# Fitting a helical minibinder to a fibrillin domain

A tryptophan sits among the hydrophobic strands of this binding site, flanked by helices and loops. The target is a plastid lipid-associated protein/fibrillin conserved domain-containing protein from Chlamydomonadales, and the binder has 85 residues and three helices.

Target sequence: MTKAEIDRVLTRLEALNPVPTPLTTPEGLPGVSPLLLGEWDLVYASNGTVVTRTAPAQLLLTASQLPGVGLDEITQVLSLSETGALVASNTAVFGFGPLGSWRIGIEGVWRDAGDGRTARVLFDQVSVKPVGALGLKAPAWVPPLKLATGGLSGPGERRSGADWVTTFVDRDLRVGRGKTGNTFLFRRRPPQ

Starting binder: MLKKLFSKFEKELEELMDEPQLDDSEGRRIKKRIKKGIKFLRKLANKLEKYEGDDDDEEDMEIDREIAEAMLRSILEYVRLLLRR

Predicted structure:
């Protein structure tokens, strides 16, 4: 299918969204829909593999014209913390030419921006785990390097990531749109 | 910011190529890979001179820099592991 055909299908899917406000209850109170929760694999992005604010986007945009640069295995796990916060854990494998590849994870919380479907993302931590470097595979036992991002405090004036609009979610699929209107289609990972 | 980071890392990679543990045949293969990496970093640094973010990119640039630094640091750790072989 062409990109334009996929985008048209996704627009039709969005019109059938069974959960229009997945970040609130039907009464408008805080309450995350269980359909959001789980492990999601990215299967389509309308502008290629660029995932704004969930990967090193500037590095990817700049380097994407070089051989061996790109993102793969893009996944997102949505879960509730012990305090009821909606936690998003994003991972991807980033290829960086002859230097190697890394599994990059970005963890943060999603907060309702006030409309029950737009999530404001606040980043907490980044992890970087080598998959291979300089033409050699990394041993599986190599632990990830973890970096605190110096997360944002308080609502309002500071934004640490993209606002994400969930425009469709059901048992199997999730569609979201980023700040610039980019469309992302996720498939729920089957349970084991 | 990323350009300065890449230049610093380039120097560290060049210094590692002088290690006597890399003077055997496997070490020469590793040096060849390091040289390819340095060439790649130079190409990338040149491309970064053309890229300019807008006003709402400041937090994104800080995250990108930290990720890039962690990636580059992991390469140095790999070279150090290879030096212990």
């Amino acid at each position: 299918m062409t990109k334009a055909e996929i985008d048209r299908v996704l627009t039709r899917l969005e019109a059938l969204n069974p959960v229009p406000t997945p970040l609130t209850t039907p009464e408008g109170l805080p309450g995350v829909s269980p359909l959001l929760l789980g492990e999601w694999d990215l299967v389509y992005a309308s502008n290629g593999t660029v995932v704004t604010r969930t990967a090193p986007a500037q590095l990817l945009l700049t380097a994407s014209q070089l051989p061996g640069v790109g993102l793969d295995e893009i996944t997102q796990v949505l879960s509730l913390s012990e305090t009821g916060a909606l936690v998003a854990s994003n991972t991807a494998v980033f290829g960086f030419g002859p230097l190697g590849s890394w599994r990059i994870g970005i963890e943060g919380v999603w907060r309702d921006a006030g409309d029950g479907r737009t999530a404001r993302v606040l980043f907490d931590q980044v992890s970087v785990k080598p998959v291979g470097a300089l033409g050699l595979k990394a041993p599986a036992w190599v632990p990830p390097l973890k970096l605190a991002t110096g997360g944002l405090s308080g609502p309002g004036e500071r934004r640490s990531g993209a606002d994400w609009v969930t425009t469709f979610v059901d048992r199997d699929l999730r569609v979201g749109r980023g700040k610039t209107g980019n469309t992302f289609l996720f498939r729920r990972r089957p349970p084991q | 910011m990323l350009k300065k980071l890449f230049s610093k890392f380039e120097k560290e990679l060049e210094e590692l190529m002088d290690e006597p543990q890399l003077d055997d045949s496997e070490g020469r293969r590793i040096k060849k890979r390091i040289k390819k990496g340095i060439k790649f970093l130079r190409k990338l640094a040149n491309k970064l001179e053309k890229y300019e973010g807008d006003d709402d990119d400041e937090e994104d640039m800080e995250i990108d820099r930290e990720i890039a630094e962690a990636m580059l640091r992991s390469i140095l750790e790999y070279v150090r592991l290879l030096l212990r072989r």

All structures and binding effects here are computed, not measured. Each round alters the template, meaning the best design so far, and changes carry forward only where stated.

## Helix 3 and the hydrophobic center

Round 1. What does removing a hydroxyl from helix 3 with p.Tyr78Phe do?

Result: Predicted binding is about the same. The ring keeps the target's Ala133 and Ala138 and trades Pro130 for Leu136 and Pro139, apparently an even exchange.

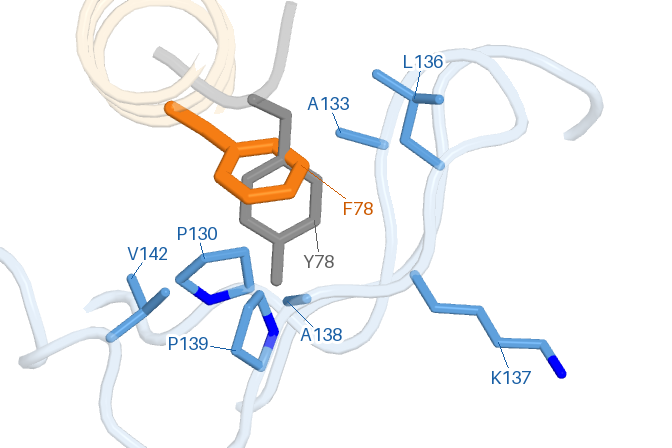
p.Tyr78Phe, with the old side chain gray, the new one orange, and target residues including Ala133 and Ala138 blue. Here and below, any dashes link polar atoms that lie close in one sampled model; only those that persist from model to model count as bonds in the text.

Round 2. How does p.Ile75Met, a turn earlier, fare?

Result: It is predicted to boost binding and joins the template. Methionine retains the target's Leu99 and Trp102 and adds Ala133 and Leu134, probably because its unbranched chain reaches farther.

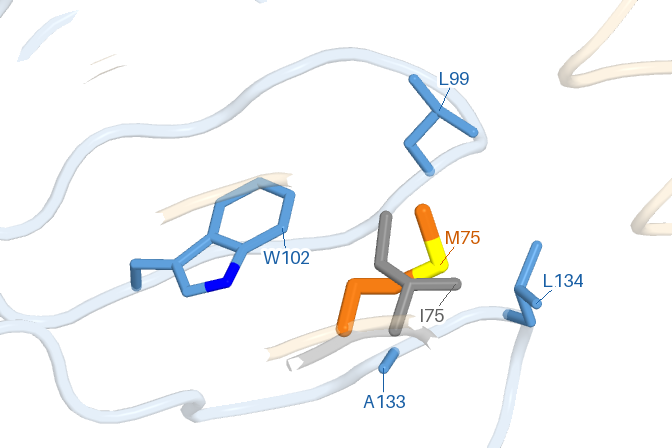
p.Ile75Met beside target Leu99, Trp102, Ala133 and Leu134.

Round 3. What follows from p.Phe6His + p.Leu16Phe + p.Leu44Phe + p.Ser74Thr, spanning all three helices?

Result: The modelled interaction gets weaker, and the binder cannot be placed reliably. In the template, Phe6 and Leu44 meet target Leu59 and Phe96, Leu16 grazes target Leu134, and Ser74 hydrogen-bonds to target Trp102. Added polarity or crowding could disturb these contacts, but no single cause is identifiable.

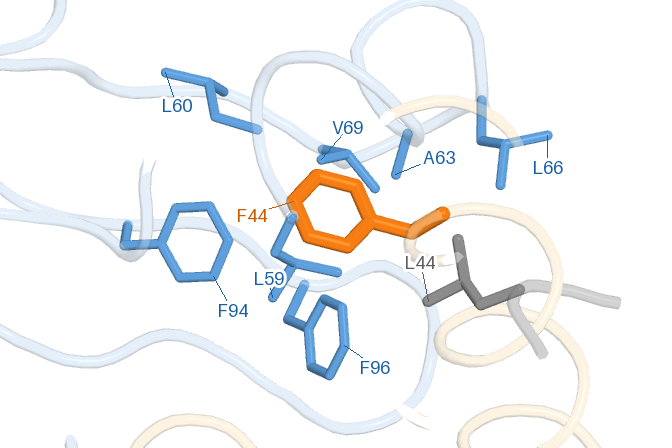
p.Leu44Phe overlaid on the template's pose, near target Leu59, Leu66 and Phe96.

Round 4. Does an aromatic ring on helix 2, p.Leu41Phe, make a difference?

Result: The change is computed to be roughly neutral. Both side chains rest on target Phe96 and Leu99, while the binder shifts, gaining some contacts and shedding others.

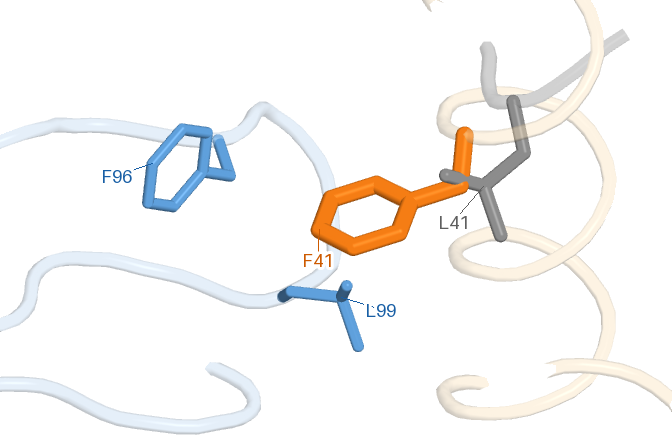
p.Leu41Phe with target Phe96 and Leu99.

Round 5. What happens with p.Glu66Arg + p.Tyr78Phe, both on helix 3?

Result: There is a large predicted gain, and both changes enter the template. Where Glu66 only brushes target Leu147, Arg66 donates a hydrogen bond to the backbone of target Ala148. Phe78 leaves the target's Pro139 but adds Gly132, Ala133, Leu136 and Lys137. Its neutral showing in round 1 points toward arginine or a combined effect, though that earlier template lacks Met75.

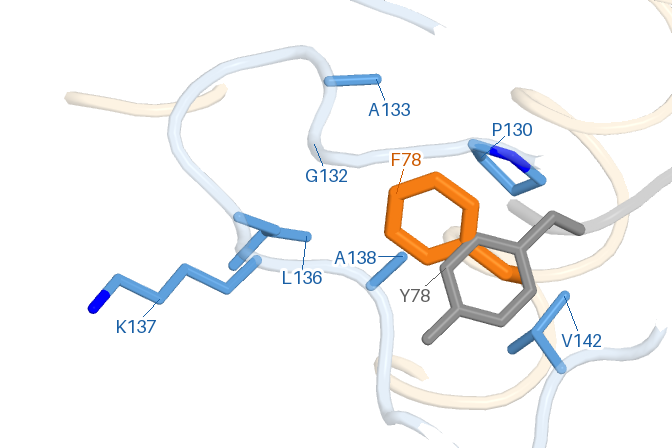
p.Tyr78Phe among target Pro130, Ala133, Leu136 and Val142.

## The strands and neighboring loops

Round 6. How does p.Ile34Val + p.Leu41Tyr + p.Ile67Ala + p.Ala70Ile, on helices 2 and 3, compare?

Result: It brings a large predicted loss, with no dependable bound structure. In the template, these positions touch the target at Leu134, Leu99, Pro56 with Val126, and Val128, respectively. Trimming the isoleucines may remove useful packing, but the new contacts are unknown.

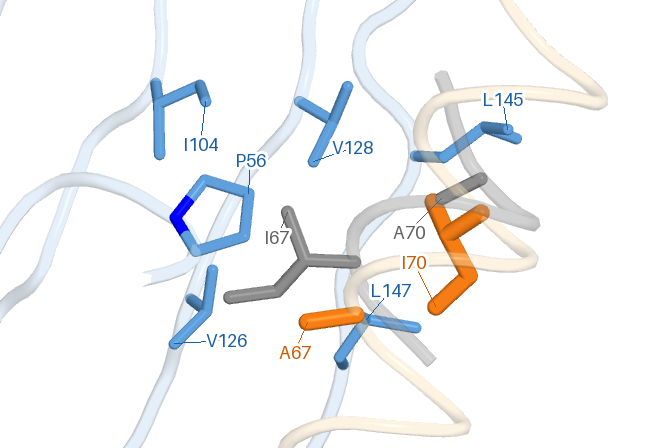
p.Ala70Ile and p.Ile67Ala overlaid on the template's pose, near target Pro56, Val126 and Val128.

Round 7. What does p.Leu13Trp on helix 1 do?

Result: The binder is predicted to bind much more weakly. Tryptophan presses against target Leu99 and Leu134, which leucine hardly reaches, but binder Met71 loses target Phe96 and binder Ile30 loses target Leu136. The bulky ring may unsettle the surrounding fit.

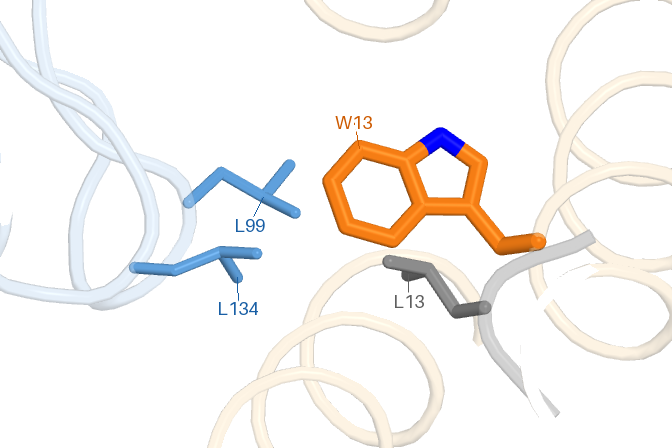
p.Leu13Trp next to target Leu99 and Leu134.

Round 8. What about branching in the middle of helix 3, with p.Met71Ile?

Result: This is computed to be unfavorable. Isoleucine keeps the target's Phe94, Phe96 and Trp102, swaps Val128 for Ile104, and loses the hydrogen bond from its own backbone to Trp102. Branching may change how the helix sits in this template.

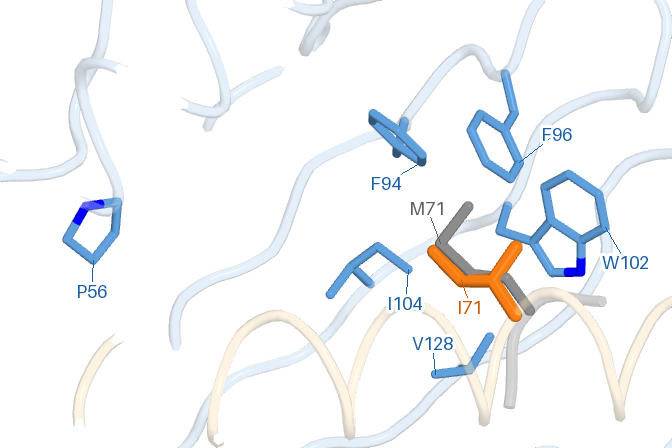
p.Met71Ile facing target Phe94, Phe96, Trp102 and Ile104.

Round 9. Does p.Arg33Lys, which preserves a positive charge on helix 2, matter?

Result: Modelled binding is essentially unchanged. Lysine stays against target Leu134 and adds Gly135, suggesting that arginine's head group is dispensable.

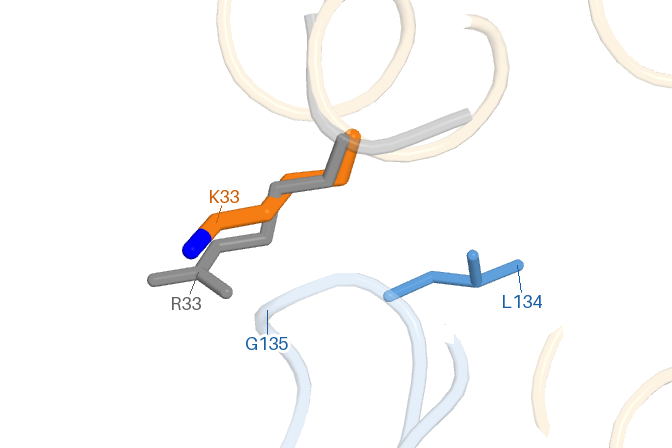
p.Arg33Lys by target Leu134 and Gly135.

## The helix 2 patch and the rim

Round 10. What comes of the scattered set p.Leu13Met + p.Phe40Leu + p.Tyr51Lys + p.Phe78Tyr?

Result: It is predicted to diminish binding. On helix 2, Leu40 loses the target's Gly97, Pro98 and Leu99. Tyr78 covers less of the target's loop, Met13 makes no lasting contact, and loop residue Lys51 touches target Thr62 in place of tyrosine's hydrogen bond to target Gln58. Any of these could contribute.

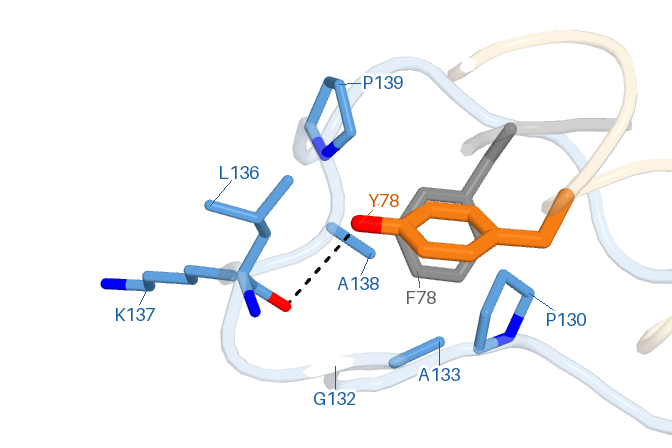
p.Phe78Tyr near target Pro130, Ala133 and Ala138.

Round 11. How does the interface respond to p.Phe40Thr + p.Arg66Lys?

Result: The modelled interaction gets far weaker. Phe40 spans target Leu66, Val69 and Phe96 through Leu99, whereas small, polar threonine reaches only Phe96. Lys66 preserves the bond to target Ala148, making the missing ring the likelier, though unproven, cause.

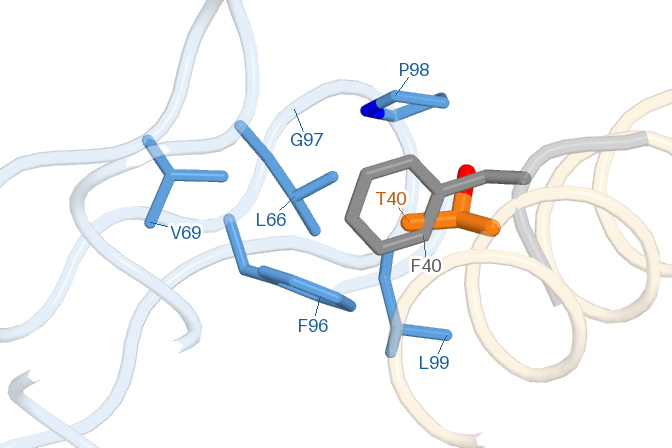
p.Phe40Thr opposite target Leu66, Val69, Phe96 and Leu99.

Round 12. What is the effect of p.Leu81Ile, near the end of helix 3?

Result: Predicted affinity holds about level. Either isomer leans on target Trp141, so this edge seems to accept both shapes.

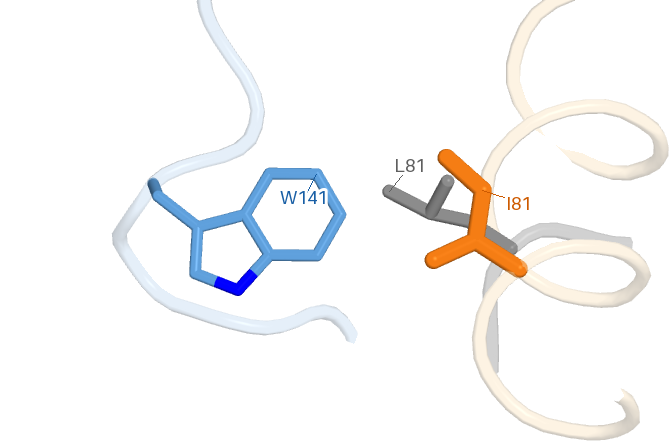
p.Leu81Ile alongside target Trp141.

Round 13. Where does p.Phe6Asp + p.Ala70Met, on helices 1 and 3, lead?

Result: The pair is computed to be strongly unfavorable. Asp6 gives up phenylalanine's contact with target Leu59, and Met70 meets target Leu145, Lys146 and Leu147 instead of Val128. Binder Phe40 also loses target Leu66 and Leu99. A charge near nonpolar surface, methionine's length, or both may be responsible.

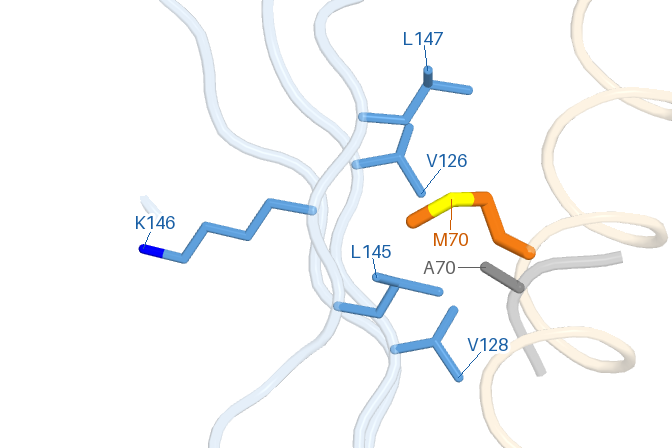
p.Ala70Met with target Val128, Leu145 and Leu147.

Round 14. What does p.Arg33Val + p.Phe40Val + p.Asp64Trp + p.Leu72Tyr do across helices 2 and 3?

Result: Predicted binding falls sharply. Val40 retains only target Pro98, and Trp64 forfeits aspartate's hydrogen bonds to the target backbone at Ala57 and Gln58. Val33 adds target Pro98, while Tyr72 loses leucine's already marginal contacts. Shrinking Phe40 is again a suspect, though not the only one.

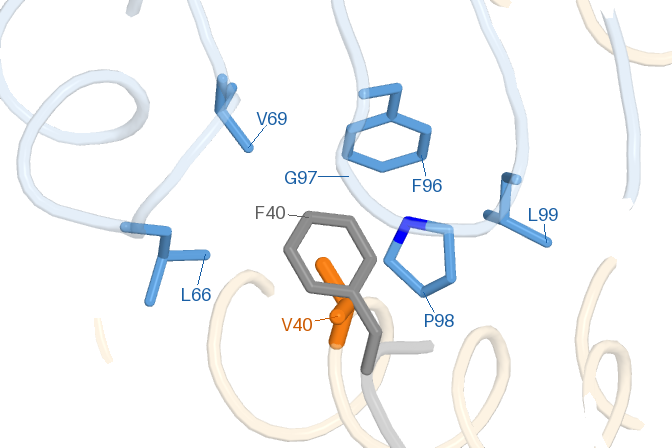
p.Phe40Val near target Leu66, Phe96 and Pro98.

Round 15. How does one extra carbon on helix 3, p.Val79Ile, play out?

Result: It produces a large predicted loss. The side chain moves from target Leu136 to Leu134, while binder Ile30 loses target Leu136 and binder Phe40 loses target Leu99. Space may be tight, but the contacts do not fully explain so large an effect.

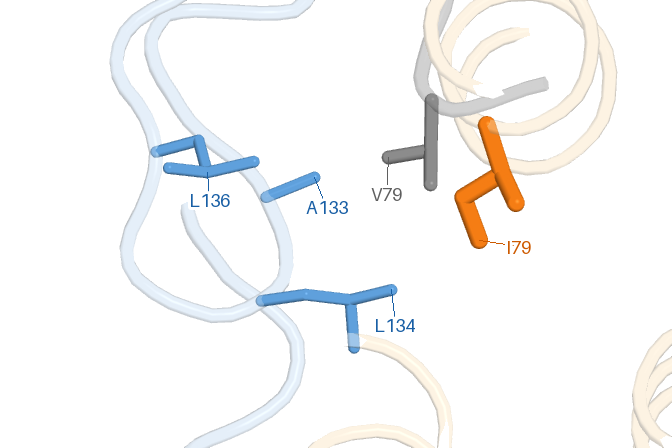
p.Val79Ile beside target Ala133, Leu134 and Leu136.

Round 16. What happens with p.Arg33Glu + p.Asp64Gln + p.Ala70Leu + p.Met71Ile, on helices 2 and 3?

Result: This design is predicted to bind more tightly and becomes the template. Leu70 keeps target Val128 and adds Leu145 and Lys146. Ile71 holds the target's aromatic cluster and, unlike in round 8, touches both Ile104 and Val128. Glu33 adds target Gly135, while Gln64, Arg66 and Ile71 lose the hydrogen bonds their positions held. Broader hydrophobic packing may outweigh those losses, but no change can take individual credit.

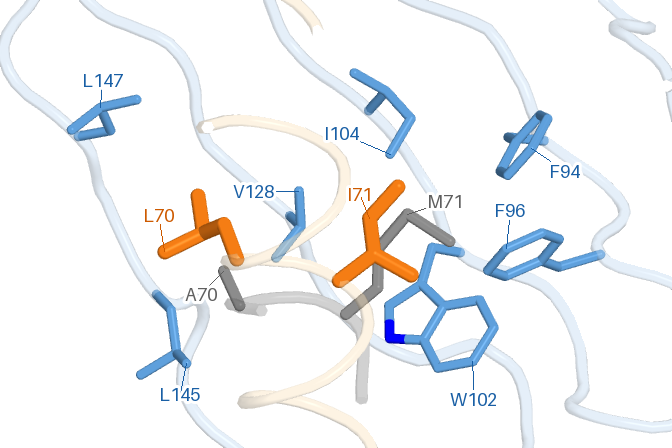
p.Met71Ile and p.Ala70Leu with target Phe94, Trp102, Val128 and Leu145.

## The interface as a whole

The best design comes from round 16 and is predicted to bind far more tightly than the start. It carries p.Arg33Glu + p.Asp64Gln + p.Glu66Arg + p.Ala70Leu + p.Met71Ile + p.Ile75Met + p.Tyr78Phe.

Final binder: MLKKLFSKFEKELEELMDEPQLDDSEGRRIKKEIKKGIKFLRKLANKLEKYEGDDDDEEDMEIQRRIAELILRSMLEFVRLLLRR

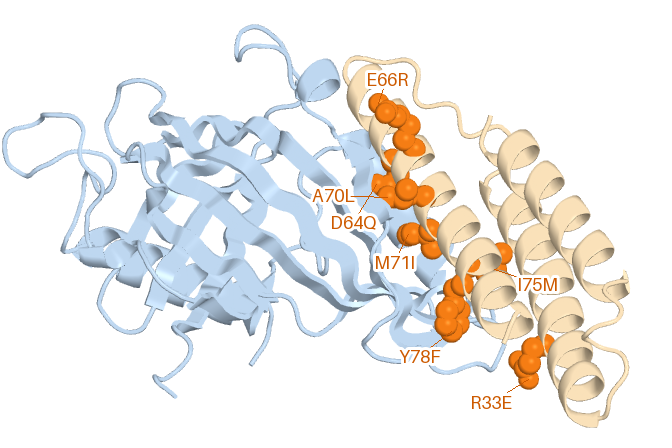
The final complex, with the target pale blue, the binder pale orange and side chains that differ from the start as orange spheres.

The predictions favor a closely fitted hydrophobic face on helices 2 and 3. On helix 2, they favor a broad ring at position 40, bridging target Leu66 and the Phe96 to Leu99 stretch. On helix 3, they favor flexible Met75 beside target Trp102, the only individually demonstrated predicted gain. Aliphatic Leu70 and Ile71 over the target's strands, Phe78 against its loop, and a long, basic residue at 66 are favored as parts of combinations. Binder Ser74 supplies a hydrogen bond to target Trp102, while binder positions 33, 41 and 81 tolerate some substitution.

The predictions argue against tryptophan at binder position 13, isoleucine at 79, and isoleucine at 71 on its own. Less directly, because other changes accompany them, they also discourage polar residues at position 6 and smaller side chains in place of Phe40.